# Replacements in a minibinder against a Bacillus CDI immunity protein

The surface covered by the binder was largely acidic, with aspartates and glutamates spread over strands and loops beside a hydrophobic patch formed by helices and strands. It belonged to a CDI immunity protein domain-containing protein from Bacillus, whose sequence here may represent a single domain.

Target sequence: MNRILESQQIKESHFPITAFFNVLADSEFLEVIENLSKEVGTAINDVGCTFPCELEPDEESFEGIEFGVIDEEVIVDYPTFYYYLRIACDSYISDFPQYKEKIESLLKVIAQKYNIEEV

Starting binder, 94 residues: RRRRERRRERFLLRLQEAAAALGVEGADDLEVEENMSPSLRRALFFAGNKLDPLKDASKEEKEKAYEEVVEAFAAHREEKIAQVILRIFEKLLQ

In silico complex, binder last:
């Protein structure tokens, strides 16, 4: 089940981030979102998420968050990351409303960390 | 680069494991070329995501997934990796 619809993808190069959120199993979703709130990335099968603080010393630094699928990657800025994160979380809450308060708390932490205005 | 290589290795390993389990030949010498087309990458990702759910799926679900995978690779039928993947899904139907 896709959490992020193709029509919600802003542009083609963002496929790695929409694929990342769509491939997560329901049972692992909360743990991954909690890790994202701590700037801890995930590597699951063919997808991955990497924060700048996770780079090895000999790796080229970047600003933003890297998402990768197989041999494709994209670095998105924090507002773009939050846009897709909110969509995925709202979809999950629709299926699992018992986690709404927990997820909204994590979204607030992330929004504050990156100075993103919530609606 | 290092992270990209790890992702490619994981994908190929998953394909090789599925091929071995189903008796499909040709997976051991597969490569994921640099700069593969976006449409092929999408098809590979789509097919890879079908493998785990289909292990316990009904015959109807397996048949639908096979039809979808055939359509996903329609423009890539000559690619060796696509041929191996299509044979994996054929074996899943048996």
């Amino acid at each position: 089940m896709n959490r992020i619809l193709e029509s919600q993808q802003i542009k083609e190069s963002h496929f790695p981030i929409t694929a990342f959120f769509n491939v997560l199993a329901d049972s692992e979703f909360l743990e991954v979102i909690e890790n994202l709130s701590k700037e801890v990335g995930t590597a699951i099968n063919d997808v991955g998420c990497t924060f700048p603080c996770e780079l090895e010393p000999d790796e080229e630094s970047f600003e933003g968050i890297e998402f990768g699928v197989i041999d494709e990657e994209v670095i998105v800025d924090y507002p773009t990351f939050y846009y897709y994160l909110r969509i995925a979380c709202d979809s999950y809450i629709s299926d699992f409303p018992q986690y709404k308060e927990k997820i909204e708390s994590l979204l607030k932490v992330i929004a504050q960390k990156y100075n993103i205005e919530e609606v | 680069r290092r992270r990209r290589e790890r992702r490619r290795e994981r994908f190929l390993l998953r394909l090789q494991e599925a091929a071995a389990a189903l008796g499909v030949e040709g997976a051991d010498d597969l490569e994921v070329e640099e700069n593969m087309s976006p449409s092929l990458r999408r098809a590979l990702f789509f097919a890879g995501n079908k493998l785990d759910p289909l292990k316990d799926a009904s015959k109807e679900e397996k048949e639908k997934a096979y039809e979808e995978v055939v359509e996903a690779f329609a423009a890539h039928r000559e690619e060796k990796i696509a041929q191996v993947i299509l044979r994996i899904f054929e074996k899943l139907l048996q």

All structures and effects on binding were computed, and none was measured. The binder's first helix laid a row of arginines along the target, while its second reached the hydrophobic patch. Each variant was built from and compared with the current lead, initially the starting design.

## Variant 1: Phe11 to Lys and Arg42 to Trp

These replacements likely made a far looser binder than the current lead. Binder Phe11 had packed against target Asp46 and Ile70, while binder Arg42 had formed a salt bridge with target Glu12 and rested on Phe15. The variant could not be placed confidently, but lysine offers less hydrophobic surface and tryptophan has no charge for Glu12.

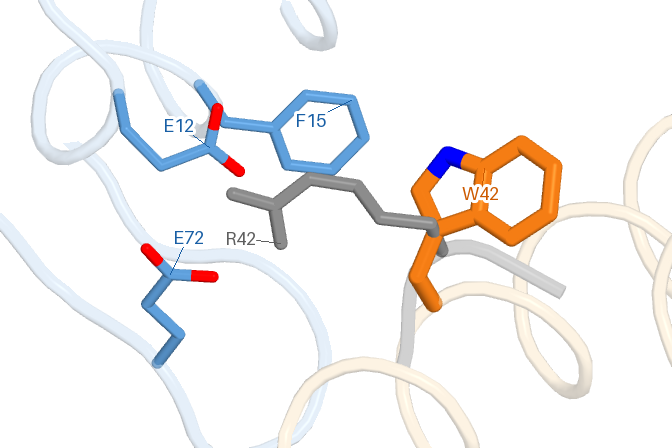
Arg42 to Trp, laid onto the earlier design's pose near target Glu12, Phe15 and Glu72, with the old side chain gray, the new one orange and target residues blue. Dashes in these pictures mark polar contacts in a single prediction; the text goes by what most predictions agree on, which may be fewer bonds.

## Variant 2: Arg3 to Tyr and Arg42 to Ile

Adding this pair was expected to weaken binding greatly. Binder Arg3 had lain against target Thr50 and paired with Glu59 and Glu66. No reliable pose emerged. With binder Arg42 also gone, the loss of charge pairing at separate sites was a plausible cause.

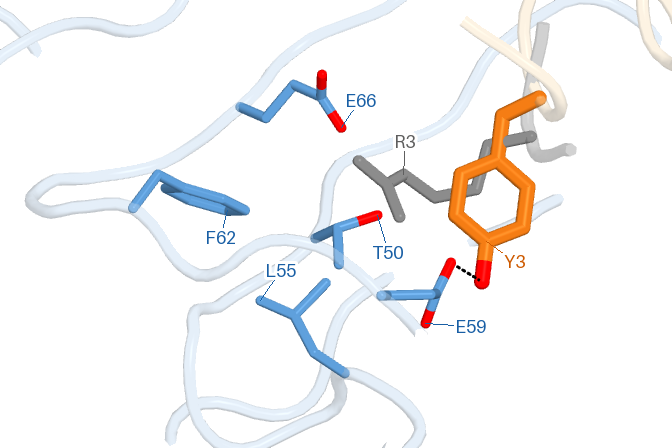
Arg3 to Tyr, near target Thr50, Glu59 and Glu66.

## Variant 3: Arg8 to Ile and Arg41 to Tyr

This variant was predicted to bind less strongly than the current lead. Binder Arg8 had packed on target Ile70 and Asp71, and binder Arg41 had formed salt bridges with Asp71 and Glu72. The new contacts were uncertain, though two neutral side chains may have suited this acidic turn less well.

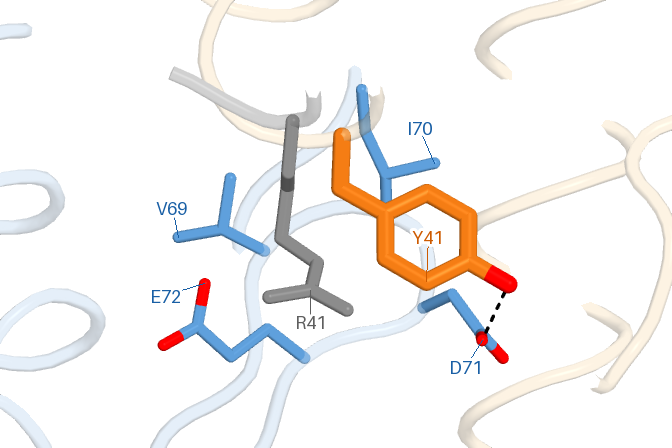
Arg41 to Tyr, near target Ile70, Asp71 and Glu72.

## Variant 4: Arg7 to Ile and Met36 to Asn

The pair gave a large loss in predicted affinity. Binder Arg7 had stretched across target Val47, Gly68, Val69 and Ile70, hydrogen bonding to the Ile70 backbone and pairing with Glu73. Binder Met36 had touched target Asp71. The pose was unresolved, but isoleucine has neither arginine's reach nor its polar tip.

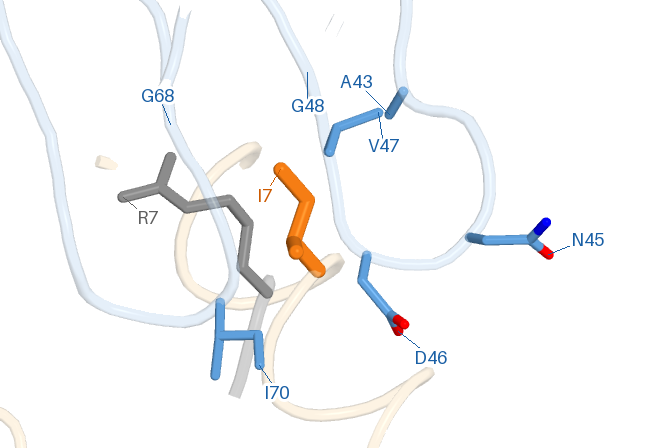
Arg7 to Ile, near target Val47, Gly68 and Ile70.

## Variant 5: Arg2 to Phe and Arg7 to Leu

These changes likely loosened binding relative to the current lead. Binder Arg2 had formed salt bridges with Glu56 and Asp58 in a target loop. No dependable placement was found. Both new side chains were hydrophobic and could not have supplied the charge pairing of either arginine.

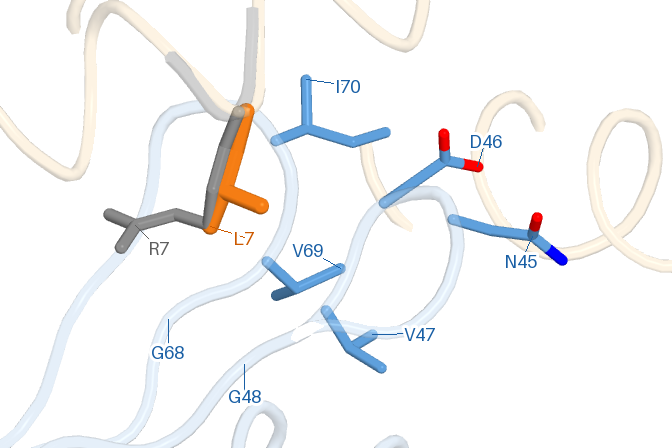
Arg7 to Leu, near target Val47, Gly68, Val69 and Ile70.

## Variant 6: Arg3 to Asp and Phe11 to Leu

Introducing these replacements was expected to make binding weaker. The variant's position on the target was uncertain. Aspartate at binder position 3 could have been repelled by target Glu59 and Glu66, and the smaller leucine may have covered target Ile70 less fully than phenylalanine had.

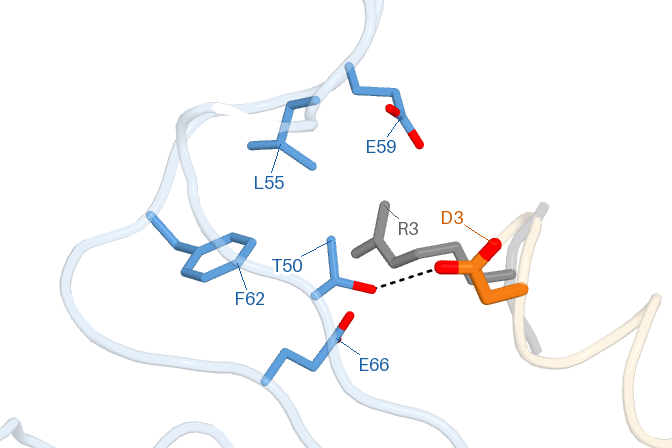
Arg3 to Asp, near target Thr50, Glu59 and Glu66.

## Variant 7: Arg14 to Ile and Leu44 to Val

The modelled binding was less strong than that of the current lead. Binder Arg14 had packed on target Asn45 and paired with Asp46, whereas binder Leu44 had only grazed target Ile70. Without a trustworthy pose, the missing salt bridge was only a candidate explanation.

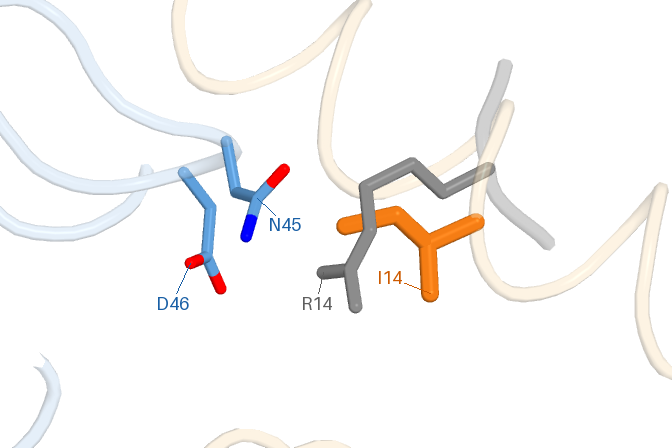
Arg14 to Ile, near target Asn45 and Asp46.

## Variant 8: Arg3 to Tyr and Arg41 to Tyr

Predicted affinity fell sharply with this pair, and the complex could not be modelled with confidence. Tyrosine can donate a hydrogen bond but has no positive charge to offer target Glu59 and Glu66, or Asp71 and Glu72. Both replacements had appeared in earlier unfavorable pairs, so their separate effects remained unknown.

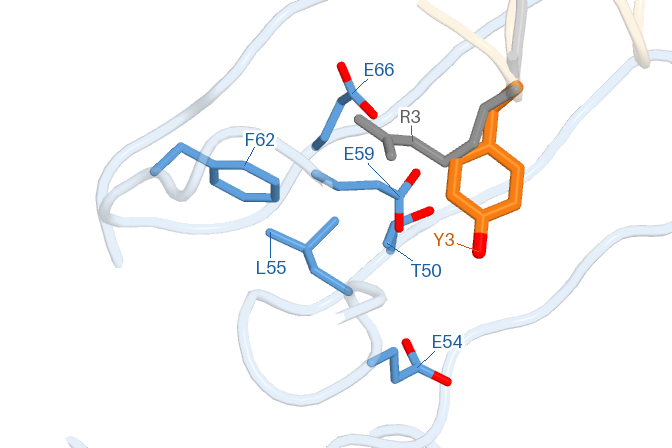
Arg3 to Tyr, near target Thr50, Leu55, Glu59 and Glu66.

## Variant 9: Arg7 to Val and Arg8 to His

Together these likely produced a much looser binder. The neighboring binder arginines had covered the target from Gly68 to Asp71. No new contacts could be assigned, but short valine and mostly neutral histidine probably could not match their reach and charge.

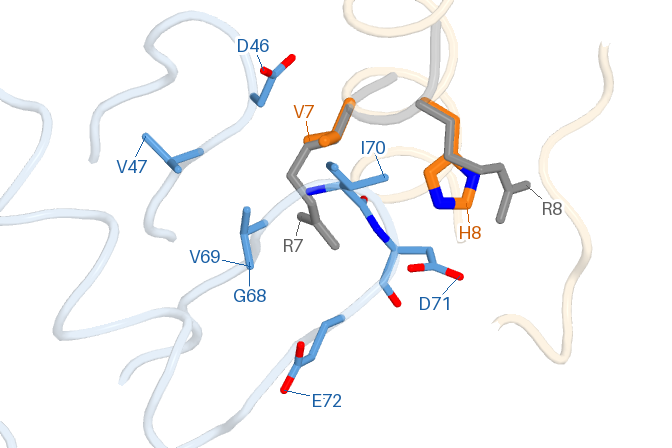
Arg7 to Val and Arg8 to His, near target Val47, Val69, Ile70 and Asp71.

## Variant 10: Arg7 to Gln and Arg41 to His

Adding these two was expected to weaken binding, and the pose was again uncertain. Glutamine at binder position 7 could still donate hydrogen bonds, but could not form a salt bridge with target Glu73. Histidine at position 41 also gave up most of the charge facing target Asp71 and Glu72.

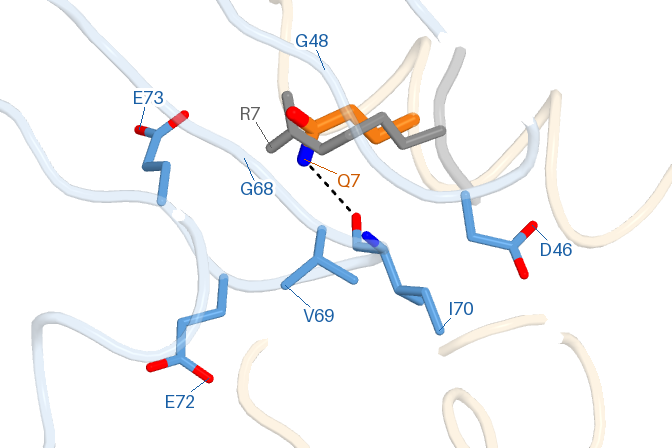
Arg7 to Gln, near target Gly68, Ile70 and Glu73.

## Variant 11: Arg41 to Pro and Asn49 to Ser

This variant was predicted to bind about as strongly as the current lead. Binder Pro41 packed on target Asp71 without the old salt bridges, and binder Ser49 lost a marginal touch on target Val23. Binder Arg4 and Arg8 formed salt bridges with Asp71, giving up a backbone hydrogen bond and packing, respectively. Arg41 thus seemed dispensable, perhaps because other arginines could serve that aspartate.

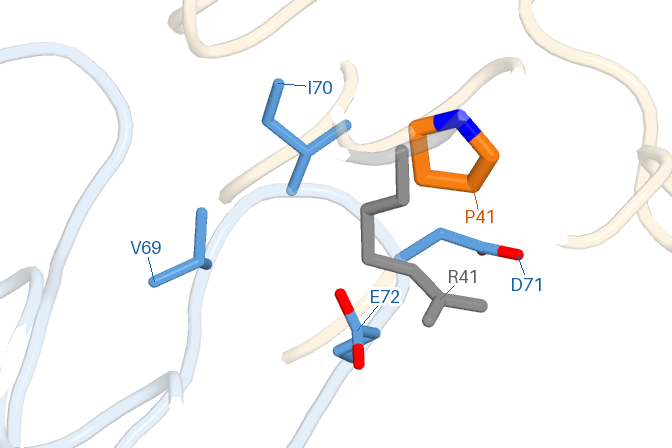
Arg41 to Pro, near target Ile70, Asp71 and Glu72.

## Variant 12: Arg14 to Pro and Phe45 to Ile

The result was a loss in predicted affinity. Binder Phe45 had sat in the target's hydrophobic patch of Phe15, Ala19, Val23, Val47 and Val69. No firm pose was available. Isoleucine may have underfilled the patch, while proline could not pair with target Asp46 and may have distorted the binder's first helix.

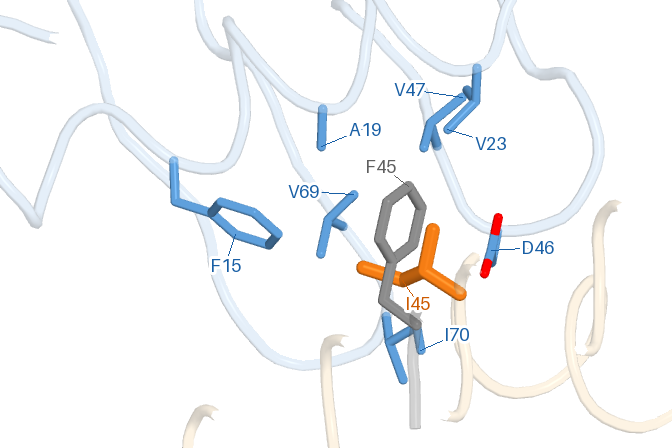
Phe45 to Ile, near target Phe15, Ala19, Val23, Val47 and Val69.

## Variant 13: Arg7 to Thr and Arg41 to Lys

These replacements likely made binding far looser than in the current lead. The variant had no convincing placement. Lysine preserved the charge at binder position 41, whereas threonine was too short to span the target strand as Arg7 had, making position 7 the likelier cause.

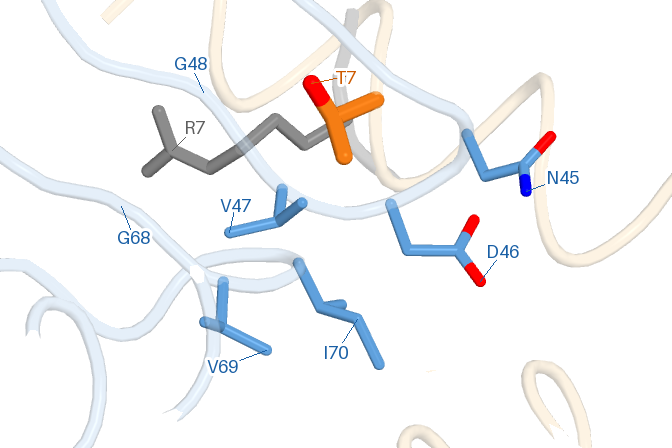
Arg7 to Thr, near target Val47, Gly68, Val69 and Ile70.

## Variant 14: Arg1 to Ser and Arg41 to Lys

Adding this pair was expected to make binding much tighter, and the variant became the current lead. Binder position 1 had no stable target contact before or after. Binder Lys41 packed and paired with target Asp71 but let go of Glu72, and binder Met36 lost its packing on Asp71. These contacts did not explain the gain, and neither replacement could be credited alone. The contrast with variant 13 did further implicate the loss of Arg7 there.

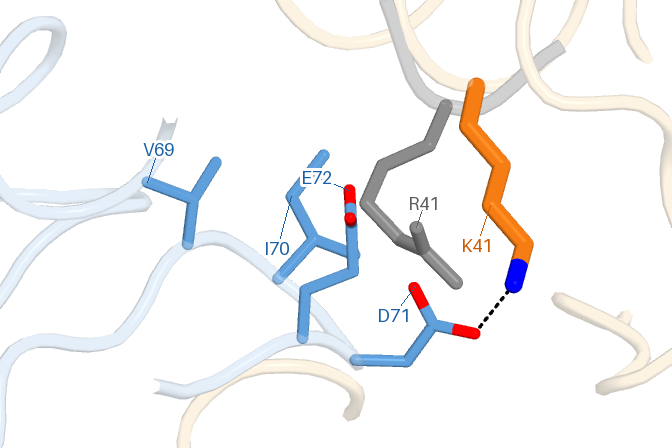
Arg41 to Lys, near target Ile70, Asp71 and Glu72.

## Variant 15: Lys41 to Gly and Pro53 to Ser

The variant was computed to bind more strongly than the current lead and replaced it, retaining Ser1. Binder Gly41 gave up the salt bridge to target Asp71 and only brushed Ile70, while position 53 remained without steady contact.

Target Asp71 gained a salt bridge from binder Arg8, plus packing and a backbone hydrogen bond from binder Met36. Binder Val32 lost its packing on target Ile70 and Asp71, and binder Arg7 lost a hydrogen bond to the target's Glu72 backbone. Removing the lysine may have let the target turn settle differently, though Ser53 could also have contributed.

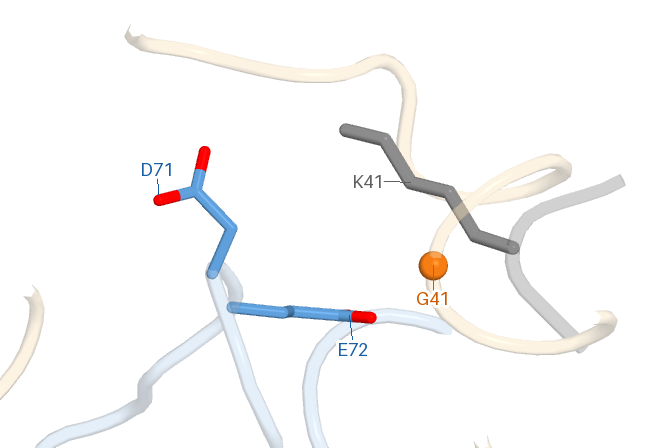
Lys41 to Gly, near target Asp71 and Glu72.

## Variant 16: Arg4 to Lys and Met36 to His

This pair brought a drop in predicted affinity. Binder Arg4 had hydrogen bonded to the backbone of target Asp71 and paired with Glu73, but lysine merely packed against them. Binder His36 kept the methionine's contacts and added a hydrogen bond to Asp71, while binder Arg7 lost its packing on target Val69. Positive charge alone may not have substituted for arginine's broad hydrogen-bonding group.

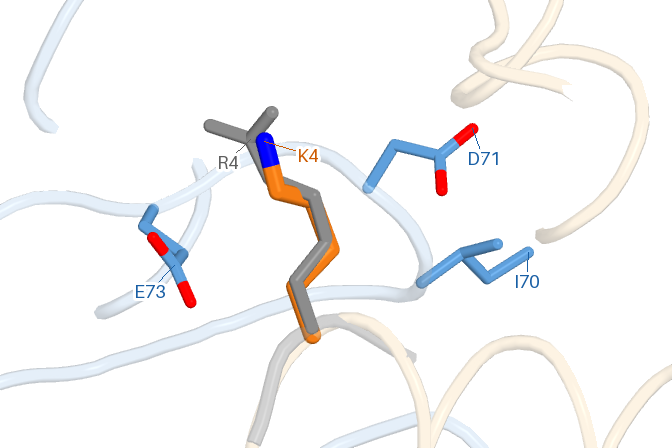
Arg4 to Lys, near target Ile70, Asp71 and Glu73.

## Variant 17: Gly41 to Ala and Phe45 to Leu

These changes likely yielded a looser binder than the current lead. Binder Ala41, like glycine, just grazed target Ile70. Binder Leu45 kept target Phe15, Val23 and Val69 and touched Asp46, but lost Ala19 and Val47. Binder Asn49 gained packing on Val23, and binder Arg42 lost a hydrogen bond to the backbone of target Glu12. As in variant 12, an aliphatic side chain may have filled the patch less well than the ring.

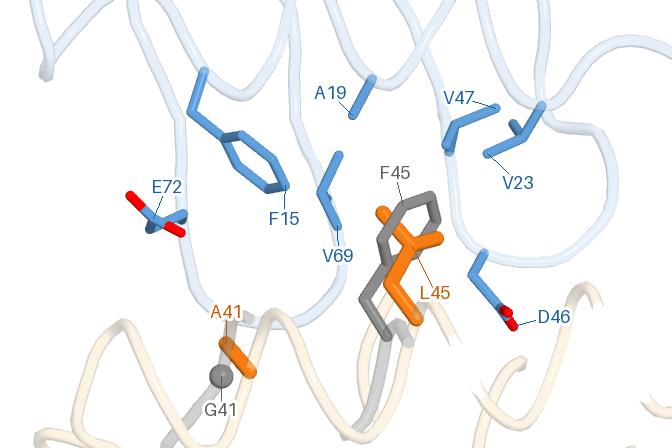
Phe45 to Leu and Gly41 to Ala, near target Phe15, Ala19, Val23, Val47 and Val69.

## Variant 18: Arg3 to Tyr and Arg4 to Asn

Introducing these two was expected to weaken binding considerably. Binder Tyr3 stayed on target Thr50 without the salt bridges to Glu59 and Glu66. Binder Asn4 kept the backbone hydrogen bond to target Asp71 but only packed on Glu73.

Binder Arg7 shifted to target Gly48 and Glu66, abandoning its bonds to the Ile70 backbone and Glu73, and binder Ser1 hydrogen bonded to Glu73. The rearrangement apparently could not make up for the missing charges.

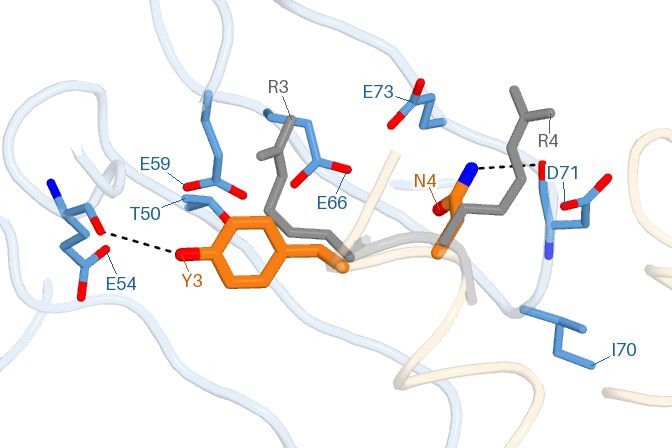
Arg3 to Tyr and Arg4 to Asn, near target Thr50, Glu59, Glu66, Asp71 and Glu73.

## Variant 19: Gly48 to Met and Asp52 to Glu

This variant was predicted to bind more strongly than the current lead and took its place. Binder position 48 had no lasting target contact either way, and binder Glu52, like the aspartate, scarcely reached target Asn45. Binder Arg3 gained packing on target Leu55 and Glu66, and binder Arg7 on target Asp46. The effect may have been indirect, since both new residues favor helices more than their predecessors.

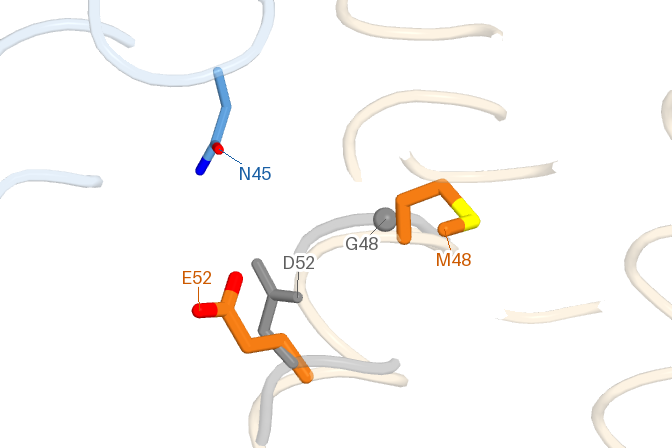
Asp52 to Glu and Gly48 to Met, with target Asn45.

## What the predictions favored at this target

Variant 19 was the best design overall, with a confidently modelled interface and far stronger predicted binding than the start. It carried Arg1 to Ser, Arg41 to Gly (by way of Lys), Gly48 to Met, Asp52 to Glu and Pro53 to Ser.

Final sequence: SRRRERRRERFLLRLQEAAAALGVEGADDLEVEENMSPSLGRALFFAMNKLESLKDASKEEKEKAYEEVVEAFAAHREEKIAQVILRIFEKLLQ

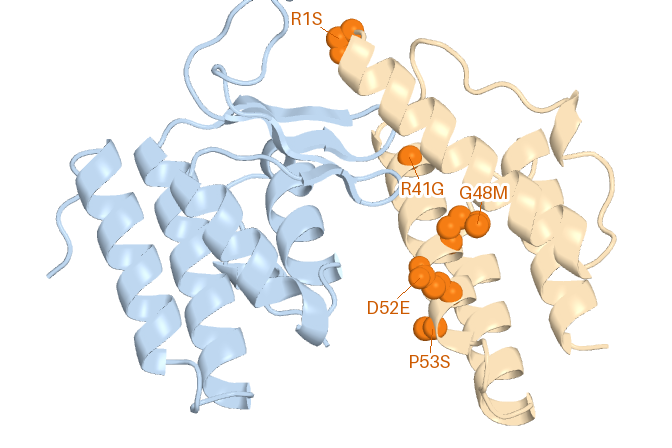
The whole final complex, with the target pale blue, the binder pale orange and side chains that differ from the start as orange spheres.

The predictions favored a row of arginines along the binder's first helix. Arg2 met target Glu56 and Asp58, Arg3 met Glu59 and Glu66, Arg4 met Asp71 and Glu73, Arg8 met Asp71, and Arg14 met Asp46. Binder Arg7 combined packing along the target strand with bonds to the Ile70 backbone and Glu73. Binder Arg10, never varied, held the backbone of target Asn45, and Arg42 on the binder's second helix paired with target Glu12 and Glu72.

Aromatic rings were preferred at binder Phe45, in the hydrophobic patch, and Phe11, against target Ile70. Binder position 41 needed no charge, and the gains came from changes at or beyond the rim of the interface. Because replacements came in pairs, each position's role remained an inference. The predictions argued against neutral or acidic residues in place of the anchoring arginines, lysine at binder position 4, and smaller side chains in place of the two phenylalanines.